The target is an acetyltransferase from Streptomyces.

Target sequence: MTPTLHSERLEFAPYRSEDEEDFVTLLRNEEVCRWMGQDQVPEEDLRKAFRMMLTEIYPKNLFDVWGLWHEGQYVGHAEVKKTGNVDGHELITALAPAYWGKGLGTEVVRTLLRHAADNLGLKEAYGMVGAENAASLAMAERLGFRHVRDVVGDDGSVTKMVVISTADVL

Starting nanobody, numbered sequentially rather than by an antibody scheme: QVQLVESGGGLVQAGGSLRLSCVVSGSVPNILIIGWYRQAPGKQRELVAAIILEVVTEYVDSVKGRFTISKDNAKKTVYLQMNSLKPEDTADYFCNLRSMSRGAGNVWGQGTQVTVSS

The predicted pose of the binder on its target:
């Protein structure tokens, strides 16, 4: 079961069934998709994924996934999981556009790294950051992420694979 | 362009086994769902097995206990191990990928034919 976490301003909590619409709205938001370097997925696929988090991921403890709340308002999404993109664990984050530019992204990533180190025993974690997302790249550099390689999508888009040692988190 | 290339189909006797492979070419971050569908002549394409959120496996009831979906991330390959094959498993088998990646939101392979003789 994904544990509840807290940062200075955010609560990280496992999703509940009433959060489905907020999750779908966030991940279908065009600005969020652009920031993440992603296409909009069909709504039904997001709903299927959300329901699997409740029925499979949490009960079987398959990986950790959170909604993010700021003062009771849903503001984002966070995951720590193995993916097909990296040989290791990837940090995946998204924030609603109204909450960009407030240092919350840094706060999320630090909290995930602390959790990865302390609760998951991970020695490193990866990020995949769109090359045009200068703000996220600058944040990753300030946090101590290092470039591993560029990943070129079929549409010519570039995603930067970055990695950090969890020992560097403090 | 992301492409899916299936292989491993063929003719097999009832009770036999086949392993299908789906090789994902290109880079596809954030795959949401990847799996296998099948289509028998004159029928609609149906889900057979899928991997959801990288770790959750789902199967149609008629193949539970006989088919196993798995993946090898290093080879960018998804497998369908089909055991105890029955004539009703005869179909074209298609790999399908649903992702958040640009240009790869819904990708289908060309298919591979499986024929199970009685």
């Amino acid at each position: 079961m994904t544990p509840t976490l807290h940062s200075e301003r955010l609560e990280f909590a496992p999703y509940r069934s009433e959060d489905e619409e907020d999750f779908v709205t966030l991940l279908r938001n065009e600005e969020v998709c652009r920031w993440m370097g992603q296409d909009q997925v069909p709504e039904e696929d997001l709903r299927k994924a959300f329901r699997m988090m409740l029925t499979e991921i949490y009960p079987k403890n398959l990986f950790d996934v959170w909604g993010l709340w700021h003062e009771g308002q849903y503001v984002g999404h966070a995951e720590v999981k193995k993916t097909g993109n990296v040989d290791g664990h990837e940090l995946i984050t998204a924030l609603a556009p109204a909450y960009w530019g407030k240092g919350l992204g840094t706060e999320v990533v630090r909290t995930l790294l602390r959790h990865a180190a302390d609760n998951l025993g991970l020695k490193e974690a990866y990020g995949m950051v769109g090359a045009e997302n200068a703000a996220s790249l600058a944040m990753a550099e300030r946090l101590g992420f290092r470039h591993v390689r560029d990943v070129v999508g079929d549409d010519g888009s570039v995603t930067k694979m970055v990695v950090i040692s969890t020992a560097d988190v403090l | 362009q992301v492409q899916l290339v299936e292989s491993g189909g063929g003719l097999v006797q009832a009770g036999g086994s086949l392993r299908l492979s789906c090789v994902v070419s290109g880079s596809v971050p954030n795959i949401l769902i990847i799996g296998w569908y099948r289509q028998a002549p004159g029928k609609q394409r149906e889900l057979v097995a899928a991997i959801i959120l990288e770790v959750v496996t789902e199967y149609v009831d008629s193949v539970k206990g006989r088919f196993t979906i798995s993946k090898d991330n290093a080879k960018k390959t998804v497998y369908l191990q089909m055991n105890s094959l029955k004539p009703e498993d005869t179909a074209d088998y298609f790999c399908n990928l649903r992702s958040m990646s640009r240009g790869a939101g819904n990708v289908w392979g060309q298919g591979t034919q499986v024929t199970v003789s009685s």

All structures and effects on binding described here were computed, and none has been tested experimentally.

## Step 1: Pro29 and Ile33

In the nanobody's CDR1, proline 29 was mutated to glutamine and isoleucine 33 to asparagine. The proline had grazed the target's Asn85, and the isoleucine had rested against its Asp45. The pair ranked worse than the starting design. No reliable binding pose emerged, so the cause is unclear.

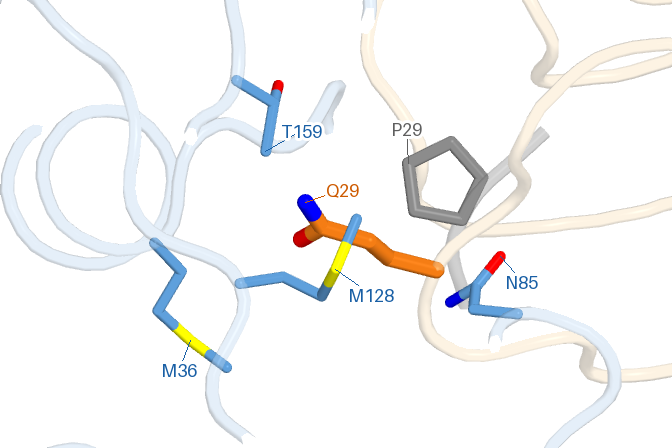
Proline 29 to glutamine near Asn85 and Met128, with the old side chain gray, the new one orange and target residues blue. The close-ups each come from a single predicted structure, whose polar contacts are dashed; the description keeps to bonds found in a majority of the models.

## Step 2: Asn30 and Glu58

Asparagine 30, lightly touching the target's Gln38, Asn85, Glu90 and Ile92, became arginine. In CDR2, glutamate 58, salt-bridged to the target's Lys48, became aspartate. Predicted affinity was about the same, and neither mutation was kept. Arg30 paired with the target's Glu90 and hydrogen-bonded to Gln38 and the backbone of Met36 and Met128, while Asp58 preserved the salt bridge. The added contacts brought no evident net benefit.

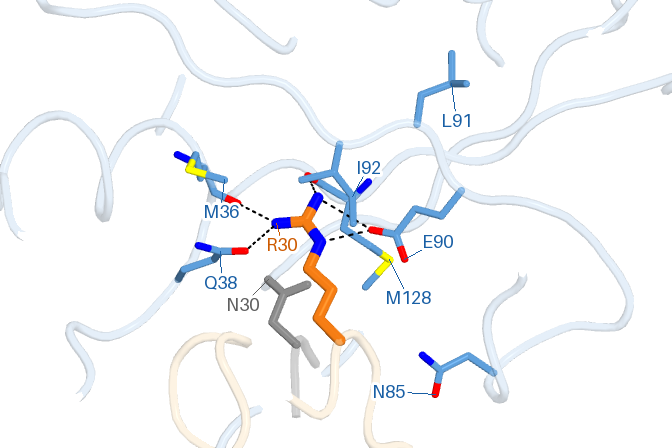
Asparagine 30 to arginine, among the target's Met36, Gln38, Glu90 and Met128.

## Step 3: Arg98

CDR3's arginine 98, which formed a salt bridge with the target's Asp45, was mutated to tyrosine. Predicted affinity fell sharply, and the starting design stayed ahead. The complex could not be modeled with confidence, but a neutral ring cannot replace a charge pair, suggesting that this bridge helps anchor the nanobody.

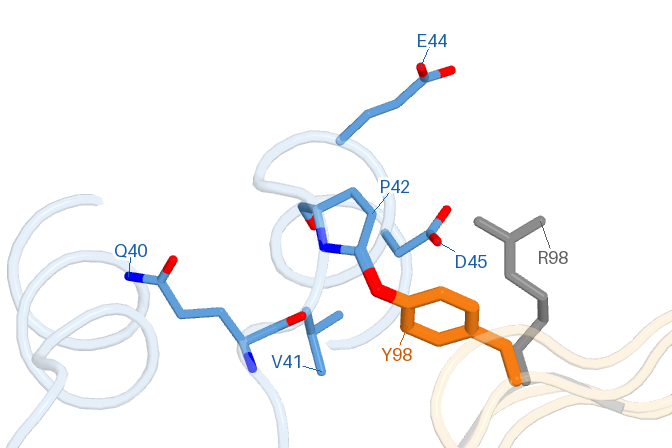
Arginine 98 to tyrosine, near the target's Glu44 and Asp45.

## Step 4: Glu58

Glutamate 58, the partner of the target's Lys48, was changed to leucine. The design ranked about level with the start and was set aside. Leu58 made no lasting contact with the target, so this salt bridge appears dispensable, perhaps because water competes for both charges.

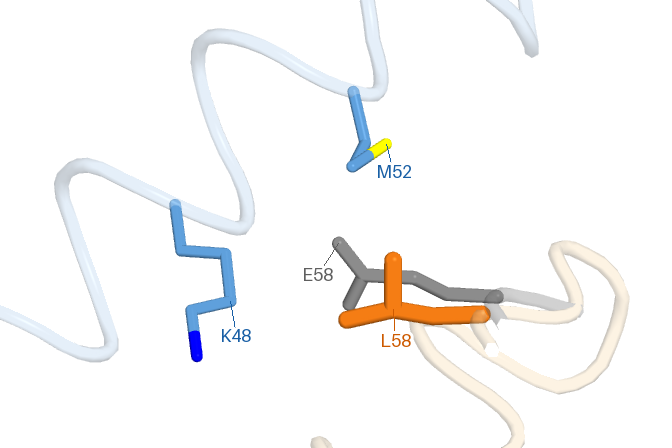
Glutamate 58 to leucine, beside the target's Lys48 and Met52.

## Step 5: Val28 and Ser101

This step mutated valine 28 to serine and serine 101 to arginine. The original residues had only brushed the target, at Asn85 and Asp39 respectively. Predicted affinity was lower, so both were dropped. Without a dependable pose, the contacts offer no explanation.

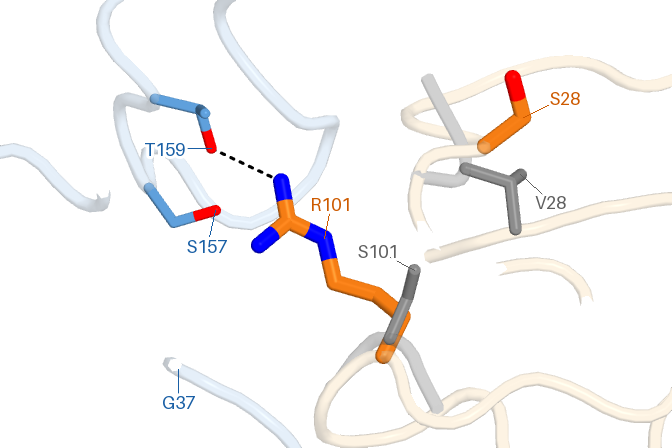
Valine 28 to serine and serine 101 to arginine, with the target's Gly37, Ser157 and Thr159.

## Step 6: Pro29 and Asn30

Proline 29 became tyrosine and asparagine 30 became arginine, replacing light contacts around the target's Asn85 and Glu90. The design ranked far better and became the best so far.

Tyr29 lay against the target's Met128 and Thr159, hydrogen-bonding to Thr159 and the Gly37 backbone. Arg30 made much the same polar contacts as in step 2. Tyrosine probably suits this site because its ring covers nonpolar surface while its hydroxyl finds polar partners. It was never tested alone, however, and the gain may need both residues.

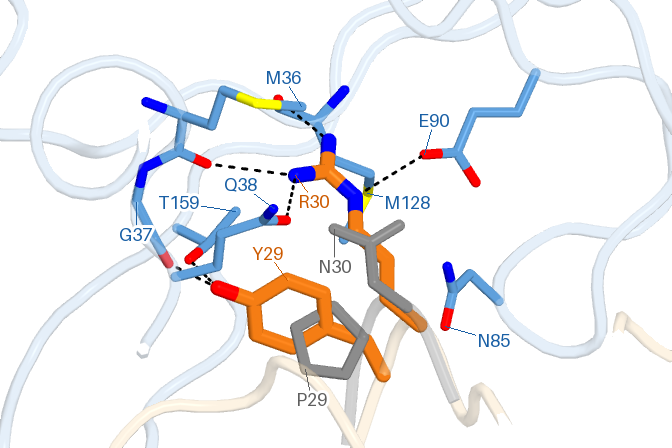
Proline 29 to tyrosine and asparagine 30 to arginine, near the target's Gly37, Glu90, Met128 and Thr159.

## Step 7: Val55 and Met100

Valine 55, against the target's Leu62 and Phe63, was mutated to alanine, and methionine 100 to tyrosine. The methionine had touched the target's Gln38 and Val41 and shared a backbone hydrogen bond with Asp39. Predicted affinity increased, and both mutations were carried forward.

Ala55 kept the valine's partners. Tyr100 retained the backbone bond, lay along the target's Val41 and Pro42, and hydrogen-bonded to Asp45. That makes tyrosine the likelier contributor, though the mutations were not separated and contacts also shifted elsewhere.

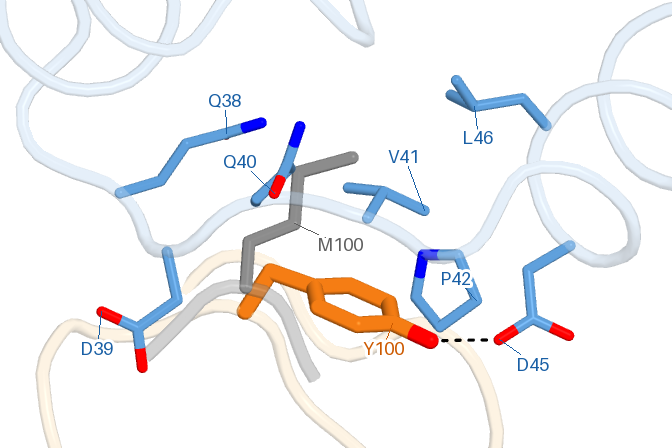
Methionine 100 to tyrosine, alongside the target's Asp39, Val41, Pro42 and Asp45.

## Step 8: Glu58 and Tyr100

Glutamate 58, now only skimming the target's Lys48 and Met52, became tryptophan. Tyrosine 100, spanning the target's Val41, Pro42 and Asp45, became aspartate. This ranked far worse than the best design so far and was discarded. Trp58 found no stable partner. Asp100 kept the backbone bond but lost the tyrosine's side-chain contacts, and its charge was probably unwelcome near the target's Asp39 and Asp45.

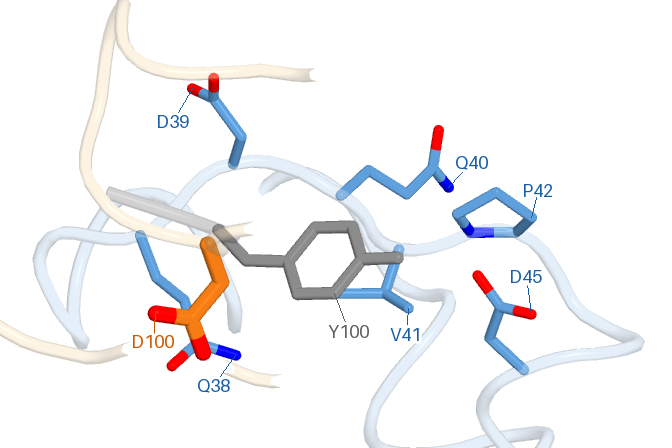
Tyrosine 100 to aspartate, near the target's Gln38, Asp39 and Asp45.

## Step 9: Leu32

In CDR1, leucine 32 sat against the target's Asp45 and was mutated to phenylalanine. Predicted affinity was higher, making this the best design so far. Phe32 held that contact and also reached the target's Lys48. The broader ring likely covers more of this helix face, including the lysine's hydrocarbon stem.

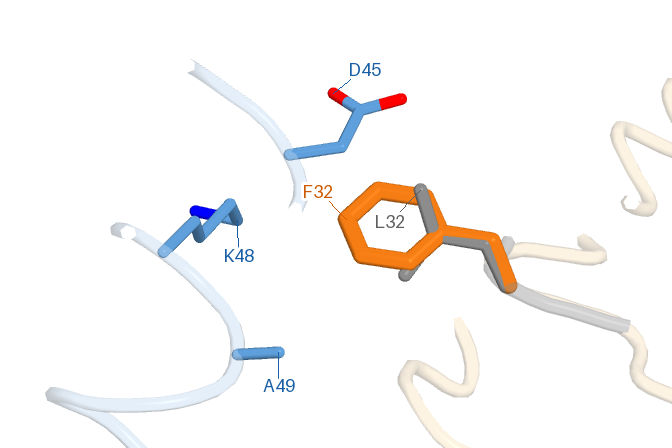
Leucine 32 to phenylalanine, facing the target's Asp45, Lys48 and Ala49.

## Step 10: Ala55 and Arg102

Alanine 55, beside the target's Leu62 and Phe63, was changed to tyrosine, and arginine 102 to serine. The arginine had formed a salt bridge with the target's Glu132 and hydrogen bonds with Thr159 and the Val158 backbone. The result ranked worse and was not kept. Tyr55 extended to the target's Lys81 and Lys82, but Ser102 made only a backbone bond to Asp154. Losing the arginine's network plausibly outweighed any added packing.

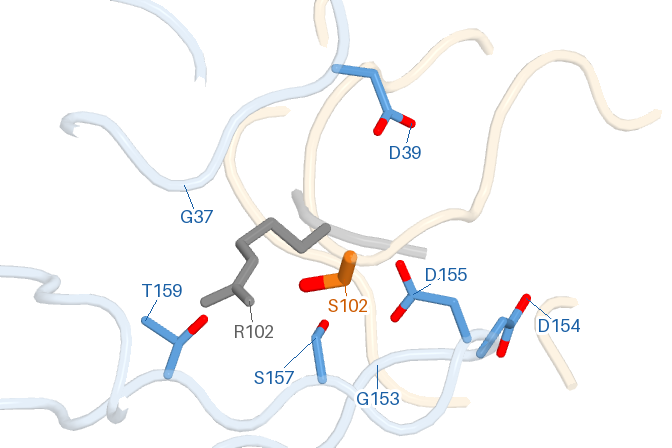
Arginine 102 to serine, near the target's Asp154, Ser157 and Thr159.

## Step 11: Ile52 and Tyr100

Isoleucine 52, nestled against the target's Lys48 and Met52, became methionine. Tyrosine 100, on the target's Val41, Pro42 and Asp45, became leucine. Predicted affinity decreased steeply, and the step 9 design stood. The new methionine kept the isoleucine's partners, whereas Leu100 touched only the target's Gln38 and Asp39. Together with step 8, this suggests that hydrophobicity alone cannot replace the tyrosine's reach and hydroxyl.

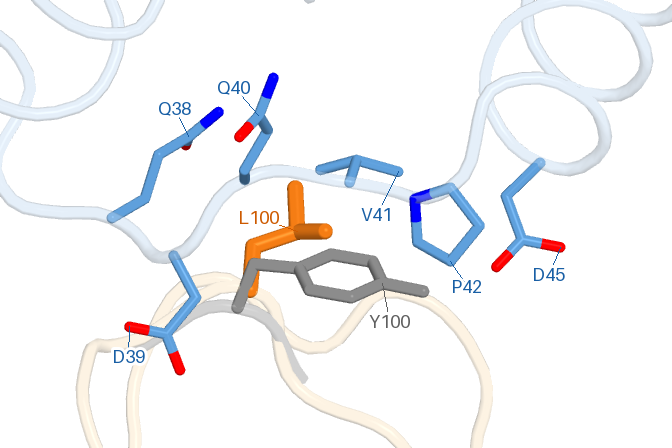
Tyrosine 100 to leucine, with the target's Gln38, Val41, Pro42 and Asp45.

## Step 12: Ile52 and Ala104

Next came isoleucine 52 to alanine and alanine 104 to threonine. The former had contacted the target's Lys48 and Met52, and the latter had just reached Asp39. The ranking hardly moved, and neither was adopted. Ala52 still touched the target's methionine, while Thr104 made no persistent contact. Position 52 apparently needs little bulk.

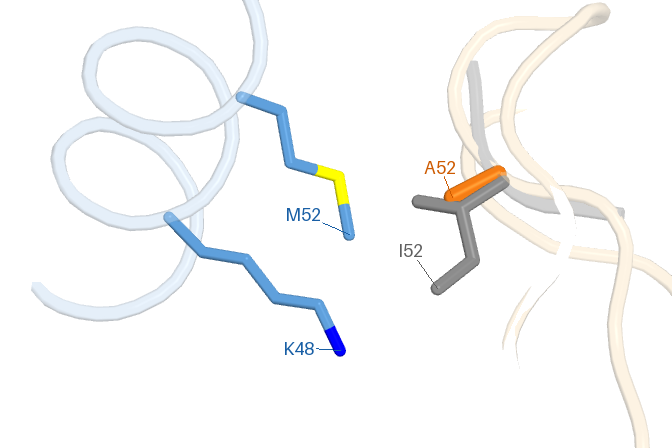
Isoleucine 52 to alanine, opposite the target's Lys48 and Met52.

## Step 13: Tyr29 and Arg30

Tyrosine 29, hydrogen-bonded to the target's Gly37 and Thr159, became phenylalanine. Arginine 30, bound to the target's Met36, Gln38 and Glu90, reverted to asparagine. Predicted affinity decreased, so both were rejected. Phe29 still covered the target's Met128, Val151 and Thr159 but made no hydrogen bonds, and Asn30 held only Gln38. The polar contacts seem to matter, though each residue's share is unresolved.

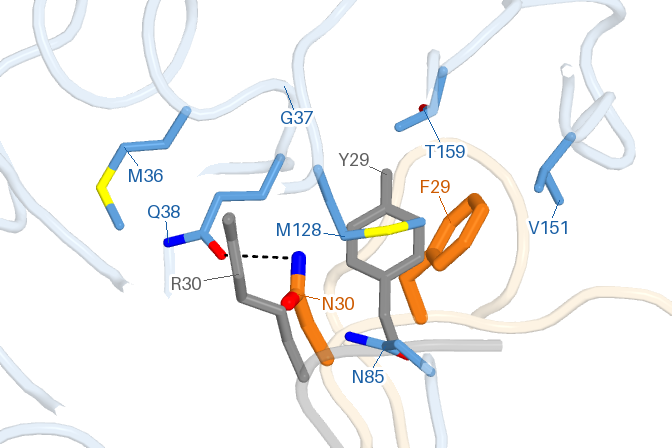
Tyrosine 29 to phenylalanine and arginine 30 to asparagine, near the target's Gly37, Gln38 and Thr159.

## Step 14: Tyr29 and Glu54

Tyrosine 29, lying over the target's Met128, Val151 and Thr159, was mutated to glutamine. Glutamate 54, which touched the target's Thr83 and hydrogen-bonded to the Gly84 backbone, became serine. The pair ranked worse and was left behind. Gln29 retained only the target's Met128, and Ser54 merely grazed Lys82. Either loss could account for the decline.

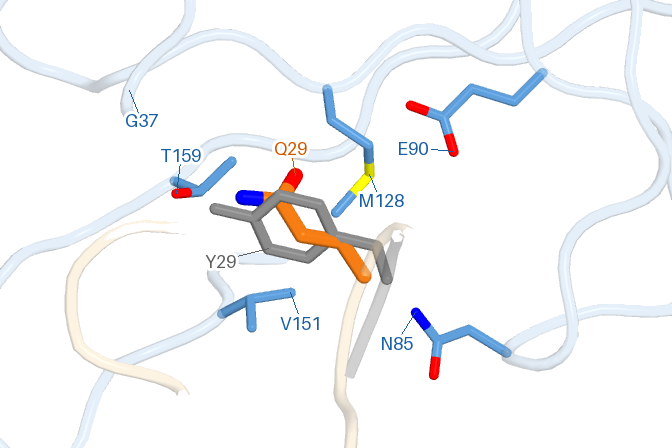
Tyrosine 29 to glutamine, near the target's Met128, Val151 and Thr159.

## Step 15: Ile52

Isoleucine 52, against the target's Lys48 and Met52, was mutated to serine. Predicted affinity was far lower, and the mutation was not kept. Ser52 scarcely reached the methionine, and several CDR1 contacts disappeared. Since alanine had been tolerated in step 12, albeit with a second mutation, the likelier problem is a polar hydroxyl at a nonpolar contact rather than small size.

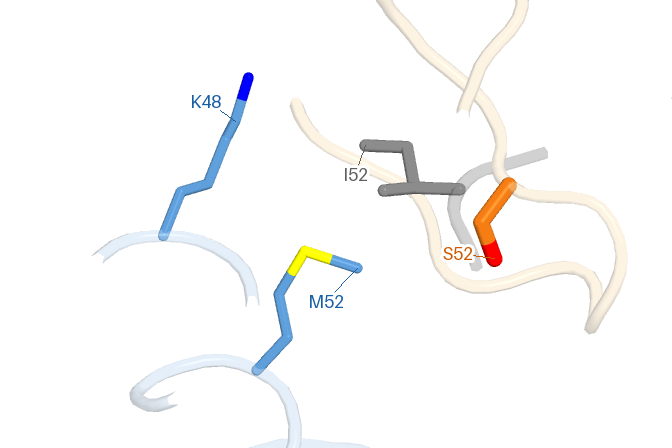
Isoleucine 52 to serine, beside the target's Lys48 and Met52.

## What this target wants

The best design overall came from step 9, carrying Tyr29, Arg30, Phe32, Ala55 and Tyr100. It ranked far better than the start, with a confidently modeled interface.

Final sequence: QVQLVESGGGLVQAGGSLRLSCVVSGSVYRIFIIGWYRQAPGKQRELVAAIILEAVTEYVDSVKGRFTISKDNAKKTVYLQMNSLKPEDTADYFCNLRSYSRGAGNVWGQGTQVTVSS

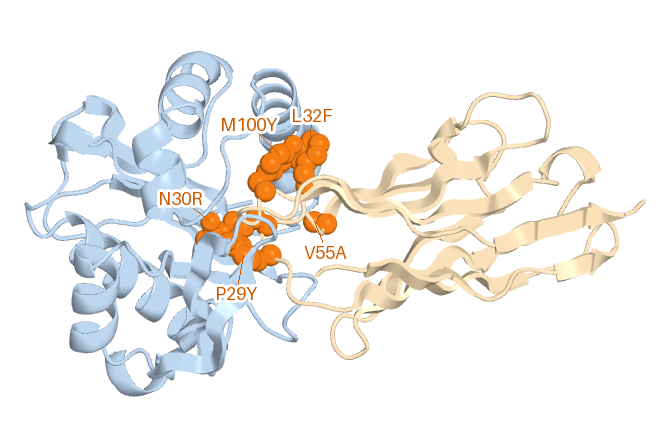
The final complex, with the target pale blue, the nanobody pale orange and the mutated side chains as orange spheres.

The predictions favor tyrosines that combine packing with hydrogen bonding: one at binder position 29, over the target's Met128 and Thr159, and another at 100, along its Val41, Pro42 and Asp45. They also favor phenylalanine at 32 and arginines facing the target's acids, with Arg98 at Asp45 and, on less direct evidence, Arg30 at Glu90 and Arg102 at Glu132.

Binder position 52 appears to need a nonpolar side chain, alanine suffices at 55, and 58 tolerates losing its charge. The clearest changes to avoid are serine at 52 and tyrosine at 98. Aspartate or leucine at 100 also looks unfavorable, although each was tried only alongside another mutation.